The target was the ribosome maturation factor RimM from a Flavobacteriales bacterium.

Target sequence, possibly a single domain of the protein: MKDYYYLGKITRKYSFKGEVLLKIDTDQPDYYKKIKSLFIYQKDKLTLHKIEVVRFHKEKVLRIKFNDINSEQEANSIINCEIYLPLNSLPNLSGNKFYYHDVINYLVIDDKFGEIGKIKNIKENISQDLFVIDHKNSDVLIPIHDEFISKVDRDKKQITVKTPEGLIDLYINS

Starting minibinder sequence: SRAEKERLKDGIKEAVAILAAQAVSNKPMREGFVKDSLKFFRTTPLEDLSEELFVKLAMNNGFSEKTASDLLQRVLNQ

In silico complex, binder last:
């Protein structure tokens, strides 16, 4: 499913008129409250469906009436189906929020140390996600934490960090 | 072996970075820990590195034994 991203799953019927509940997996649920169409994954195919009415049922759950699903029986046919959207429909992020895939190769600059290097990948774990930064063919690991990130500059493809004094030296000069 | 000690060294560096992020709201603790960690690596020969020395370093800086030990094990086993 190249060029699409997973949004969520249809979990239940809601009404005899064909309404269903869609549980969405996103940190920005409000972005989807006026969505006009989506793709349902059935029988190894993505099929476009237009939305007549959408509203929140509760946080991260949308109540949806599709144009072409008008009965409880038709709604049954899509229960447990996964829902996808085109990658180009991802909500834009601003300020110091970013998608991890968008910041690969960004230059990382520390406010005291100066230029560190470019992000080569992100190391994700349960405790703390880390930038993996290439500094002269060695890895420097900087926690992805709001207190450490001072600016994301998308025009320059740069991230400015303010790290604890000595942390970068731990990787470079120890 | 030397390779095992280098892997341990890398794991301890990663664990230090993670603990510093956990102490971000306690600036004196975070700064003290990072400074002690830098000194630890500069004064401890590679062959002398151990998980026990890292746990002691972390405990001397206010982290619990369980927090330090569990984190390093997760880092080394990932």
């Amino acid at each position: 499913m190249k060029d699409y991203y997973y949004l969520g799953k249809i979990t239940r019927k809601y009404s005899f008129k064909g309404e269903v509940l869609l549980k969405i997996d996103t940190d920005q649920p409000d972005y989807y409250k006026k969505i006009k169409s989506l793709f349902i994954y059935q029988k190894d195919k993505l099929t476009l469906h237009k939305i007549e009415v959408v509203r929140f049922h509760k946080e991260k759950v949308l109540r949806i009436k599709f144009n072409d699903i008008n009965s409880e029986q038709e709604a049954n046919s899509i229960i447990n189906c996964e829902i996808y959207l085109p990658l180009n429909s991802l909500p834009n992020l601003s300020g110091n929020k970013f998608y991890y895939h968008d910041v690969i190769n960004y230059l990382v600059i520390d406010d005291k140390f100066g230029e560190i290097g470019k992000i080569k990948n992100i190391k994700e774990n349960i405790s703390q996600d880390l930038f993996v930064i290439d500094h002269k063919n060695s890895d420097v690991l900087i926690p992805i934490h709001d207190e450490f990130i001072s600016k994301v500059d998308r025009d320059k493809k740069q991230i400015t960090v303010k790290t604890p004094e000595g942390l970068i030296d731990l990787y470079i000069n120890s | 072996s030397r390779a095992e000690k280098e892997r341990l060294k890398d794991g301890i560096k990663e664990a230090v970075a993670i603990l510093a992020a956990q102490a971000v709201s306690n600036k004196p603790m975070r700064e003290g820990f990072v400074k002690d960690s830098l000194k630890f690596f500069r004064t401890t020969p590679l062959e002398d590195l151990s998980e026990e020395l890292f746990v002691k370093l972390a405990m001397n800086n206010g982290f619990s034994e369980k927090t330090a030990s569990d984190l390093l094990q997760r880092v080394l086993n990932q």

All structures and outcomes described here were computational predictions, and none came from an assay.

## Trial 1: Leu38 to methionine

Relative to the reference (the best design so far, here the starting one), methionine in place of the binder's Leu38 was predicted to weaken the association greatly. From helix 2, the leucine had rested against target residues Asp169 and Leu170. Methionine kept Leu170 but exchanged Asp169 for Gly166. Despite small gains elsewhere, the binder lost the hydrogen bonds from Lys13 and Arg42 to the target backbone, along with Val16's contact with Leu170. Leucine's branched shape may have seated this region better than a flexible chain could.

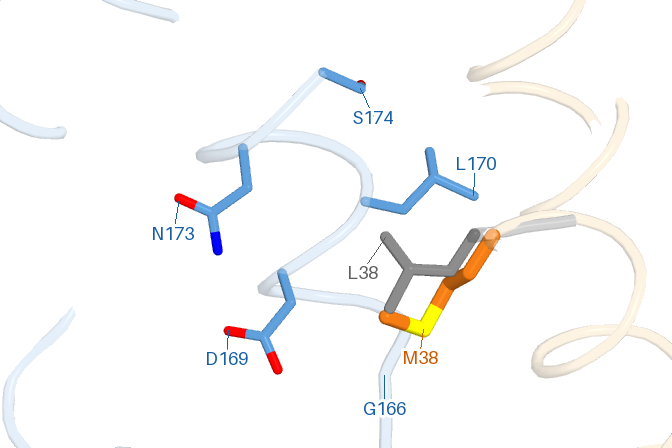
Methionine (orange) in place of the binder's Leu38 (gray), with target residues Gly166, Asp169, Leu170, Asn173 and Ser174 in blue. The close-ups each come from a single predicted structure, whose polar contacts are dashed; only those that persist from model to model count as bonds in the text.

## Trial 2: Ala20 to glycine

With glycine in place of Ala20, in the binder's helix 1, predicted affinity fell far below that of the reference. Alanine had only grazed the target's Phe148, and glycine made no lasting contact. The binder's Lys9 gained a hydrogen bond to the target's Ser174 backbone, while Leu38 lost its hold on Leu170. Because glycine favors helices much less than alanine does, the cost may have arisen from a loosened helix.

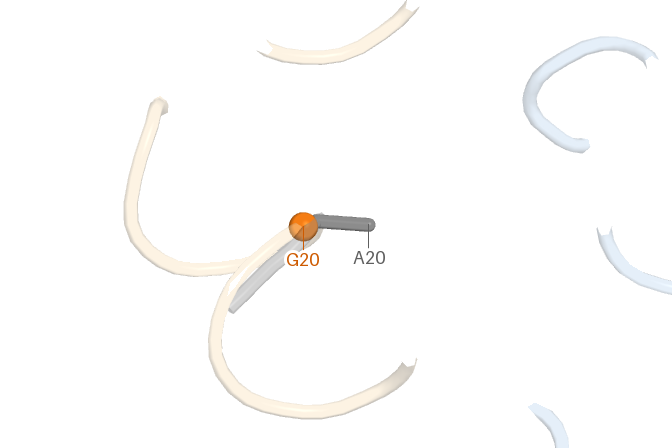
Glycine in place of Ala20, with no target residue near enough to be drawn.

## Trial 3: Ala17 to leucine

Leucine was tried in place of Ala17, and modelled binding deteriorated against the reference. This helix 1 alanine had sat against the target's Pro143, and leucine reached further, to Leu141, Leu167 and Tyr171. However, the binder's Lys13 lost its packing against Leu170 and its backbone hydrogen bond to Tyr171, and Glu14 parted from Leu141. The larger side chain apparently made its contacts at its neighbors' expense.

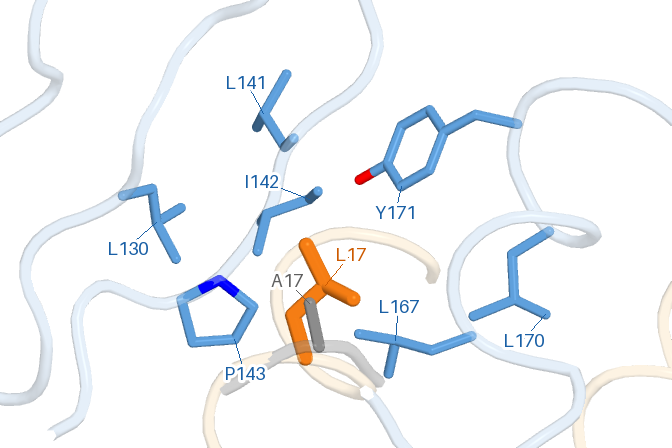
Leucine in place of Ala17, with target residues including Leu141, Pro143, Leu167 and Tyr171.

## Trial 4: Ser37 to aspartate

Relative to the reference, aspartate in place of Ser37 weakened the predicted association severely. The serine, in the binder's helix 2, had lain at the fringe of the target's Leu170. The variant could not be placed on the target with confidence, so its contacts were unknown. A charge beside a nonpolar patch may have been costly, as may aspartate's poor fit to helices.

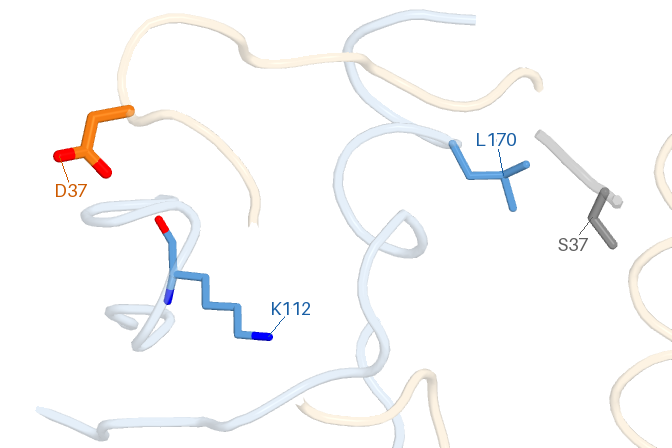
Aspartate in place of Ser37, laid onto the earlier design's pose, with target residues Lys112 and Leu170.

## Trial 5: Phe41 to tyrosine

For the variant with tyrosine in place of Phe41, computed affinity fell relative to the reference. Both rings lay against the target's Leu170 from helix 2, and tyrosine also touched Ser174. The binder's Lys13, however, lost its hydrogen bonds to Ser174 and to the Leu170 backbone. The added hydroxyl may have intruded on this polar arrangement.

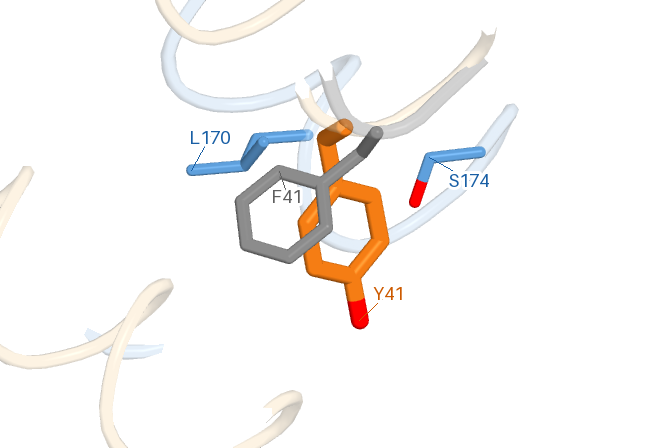
Tyrosine in place of Phe41, with target residues Leu170 and Ser174.

## Trial 6: Arg74 to valine

When valine stood in place of Arg74, predicted binding was poorer than that of the reference. Arginine had reached from the binder's helix 4 to form a hydrogen bond with the target's Ser127. Valine, short and nonpolar, made no stable contact, and the binder's Leu38 also slipped off Leu170. The long polar side chain probably provided a useful anchor.

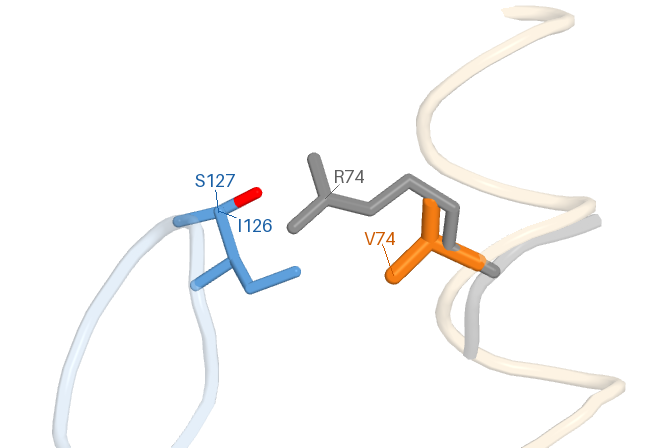
Valine in place of Arg74, with target residues Ile126 and Ser127.

## Trial 7: Ile12 to methionine

Compared with the reference, methionine in place of Ile12 was predicted to strengthen the association. Neither residue, in the binder's helix 1, touched the target consistently, and the only gain was a contact between the binder's Arg42 and the target's Ser174. The contacts thus explained little, although methionine may have suited the helix better than the beta-branched isoleucine. This variant became the reference.

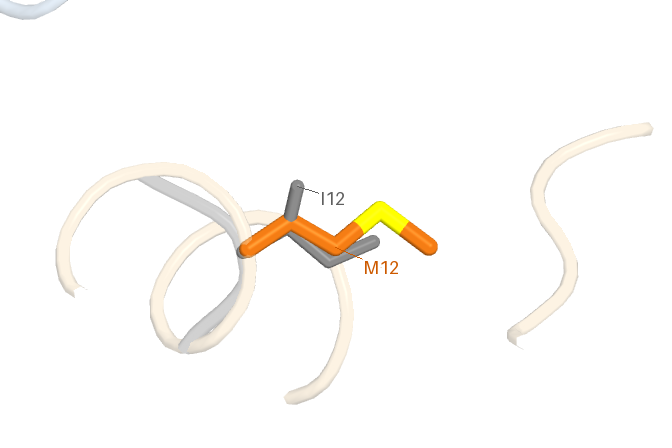
Methionine in place of Ile12, with no target residue within drawing range.

## Trial 8: Glu14 to alanine

With alanine in place of Glu14, modelled affinity dropped steeply from that of the new reference. The helix 1 glutamate had formed a salt bridge with the target's Lys123 while lying against that residue, Leu130 and Leu141. Alanine merely brushed Lys123, Leu141 and Tyr171. Charge pairing and packing disappeared together, so either or both could have accounted for the loss.

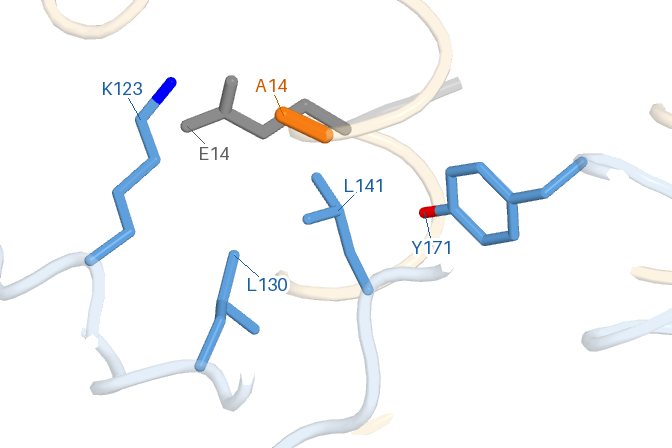
Alanine in place of Glu14, with target residues Lys123, Leu130, Leu141 and Tyr171.

## Trial 9: Leu38 to asparagine

Asparagine was tried in place of Leu38, and computed binding deteriorated against the reference. Leucine had by now covered the target's Gly166, Asp169 and Leu170. Asparagine packed against Leu170 alone, though it formed hydrogen bonds to the backbone of Gly166 and Leu170. The binder's Val34 lost Pro164, and Arg42 lost both Asn173 and Ser174. Together with the methionine result, this suggested that the site needed leucine's shape as well as its nonpolar character.

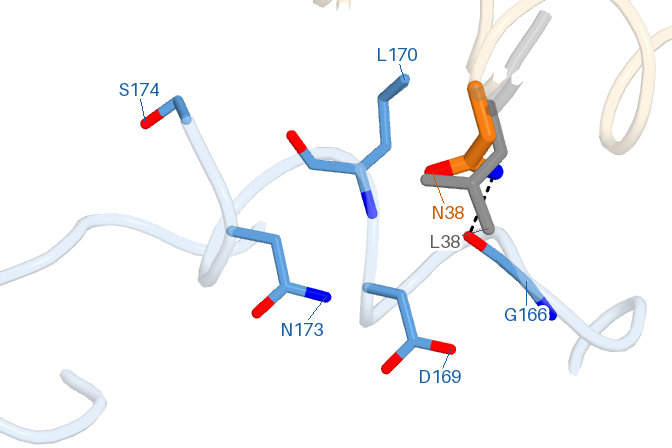
Asparagine in place of Leu38, with target residues Gly166, Asp169, Leu170, Asn173 and Ser174.

## Trial 10: Ala17 to glycine

Relative to the reference, glycine in place of Ala17 left the predicted association essentially unaltered. Alanine's packing against the target's Pro143 gave way to glancing contacts with Pro143 and Leu167. The binder's Ile18 lost Leu130, while Ala21 exchanged Gln128 for His145 and Phe148, a shift that may have compensated. Alanine was retained.

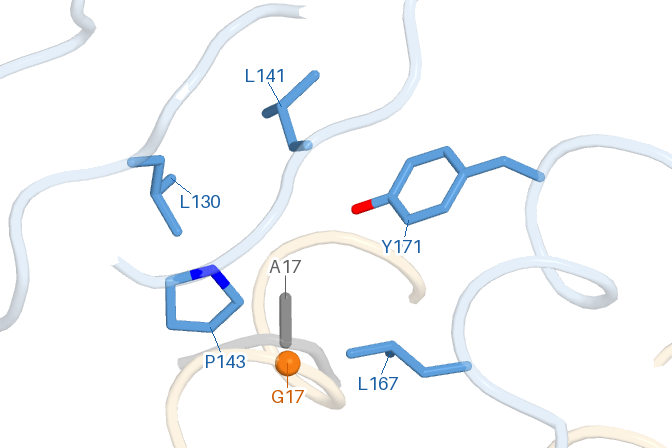
Glycine in place of Ala17, with target residues including Pro143 and Leu167.

## Trial 11: Ala17 to phenylalanine

For phenylalanine in place of Ala17, predicted affinity fell sharply relative to the reference. Whereas alanine had fitted against the target's Pro143, this variant yielded no reliable bound arrangement from which to read contacts. A rigid ring was probably too large for a space that accepted alanine and glycine but had already disfavored leucine.

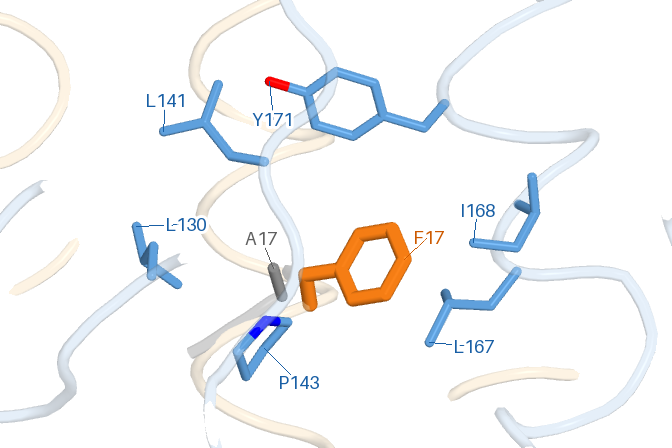
Phenylalanine in place of Ala17, with target residues including Leu141, Pro143, Leu167 and Tyr171.

## Trial 12: Arg30 to methionine

With methionine in place of Arg30, modelled binding improved greatly over the reference. Both helix 2 residues packed against the target's Phe148 and Pro164, so the pattern of contacts did not explain the gain. Chemistry offered a plausible reason: these partners were nonpolar, and methionine could cover them without bringing along a charge that had no salt bridge to satisfy it. The variant, which also carried Met12, became the reference.

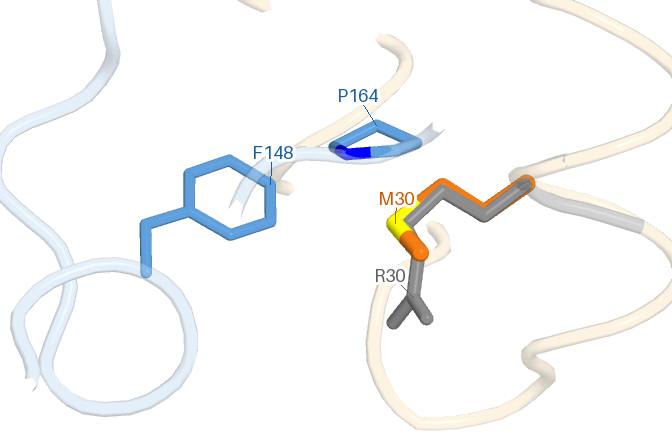
Methionine in place of Arg30, with the old binder laid onto the new pose beside target residues Phe148 and Pro164.

## Trial 13: Ala17 to tyrosine

Against this reference, tyrosine in place of Ala17 was predicted to weaken the association greatly. Tyrosine extended beyond the target's Pro143 to Leu141, Leu167, Leu170 and Tyr171, and formed a hydrogen bond to the Leu167 backbone. Yet the binder's Lys13 shifted toward Ser174, losing the same contacts with Leu170 and Tyr171 as in the leucine variant, and Val34 left Pro164. Bulk here again seemed to displace the surrounding interface.

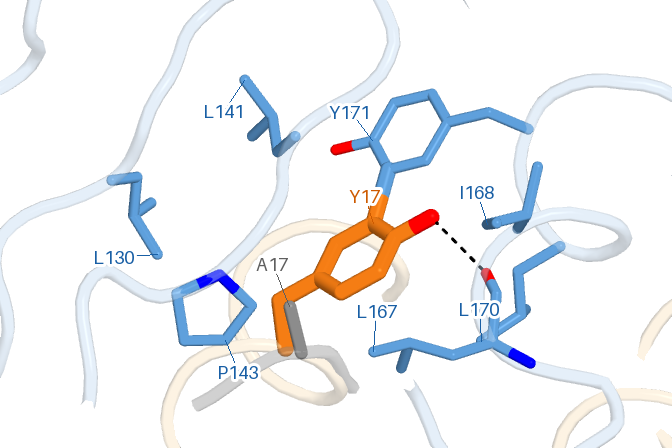
Tyrosine in place of Ala17, with target residues including Leu141, Pro143, Leu167, Leu170 and Tyr171.

## Trial 14: Val24 to tyrosine

For the variant with tyrosine in place of Val24, computed affinity declined relative to the reference. From a binder loop, valine had nestled against the target's His145, Glu147 and Phe148. Tyrosine kept the histidine and glutamate but lost Phe148, suggesting that the compact side chain fitted this nonpolar surface better.

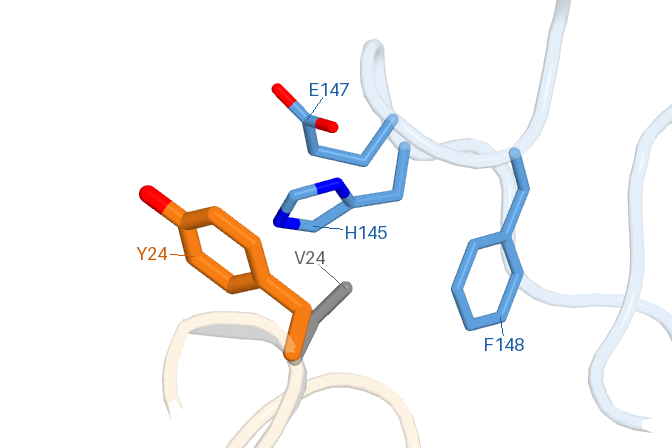
Tyrosine in place of Val24, with target residues His145, Glu147 and Phe148.

## Trial 15: Gln78 to proline

When proline stood in place of Gln78, predicted binding remained about the same as that of the reference. The glutamine, at the binder's C terminus, had only skimmed the target's Lys123, and proline made no persistent contact. This end of the chain probably contributed little, and glutamine was retained.

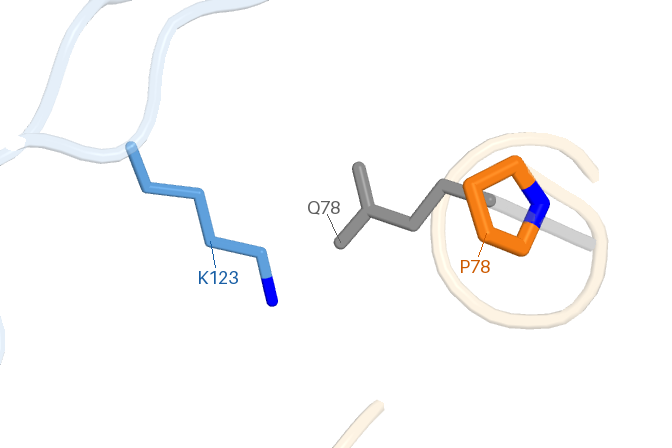
Proline in place of Gln78, with target residue Lys123.

## The resulting design

The best design came from trial 12 and carried methionine in place of both Ile12 and Arg30. Its interface was modelled with confidence, and it was predicted to bind far better than the starting design.

Final sequence: SRAEKERLKDGMKEAVAILAAQAVSNKPMMEGFVKDSLKFFRTTPLEDLSEELFVKLAMNNGFSEKTASDLLQRVLNQ

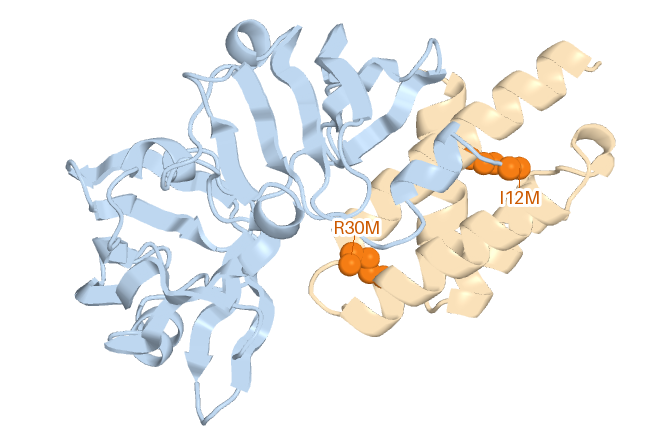
The whole final complex, with the target in pale blue, the binder in pale orange and the side chains that differ from the start as orange spheres.

The predictions favored a binder that covered the target's nonpolar surface with closely fitting side chains. On helix 2, this meant methionine rather than arginine at position 30 against Phe148 and Pro164, with Leu38 and Phe41 against Leu170. Position 17 needed to stay small over Pro143, and compact Val24 was preferred beside Phe148. Away from the contact surface, methionine was favored over isoleucine at position 12.

The favored polar anchors were Glu14, paired with the target's Lys123, and Arg74, bonded to Ser127. The binder's Lys13 and Arg42 were never replaced, but their hydrogen bonds to the target's Leu170 to Ser174 stretch were disturbed in several poorer variants. Val16, Ile18, Ala21 and Val34 supplied further packing and likewise went untested.

The predictions disfavored bulk at positions 17 and 24, glycine at 20, aspartate at 37, methionine or asparagine at 38, and an added hydroxyl at 41. New contacts at a replaced position did not improve predicted binding when they came at the cost of those around it.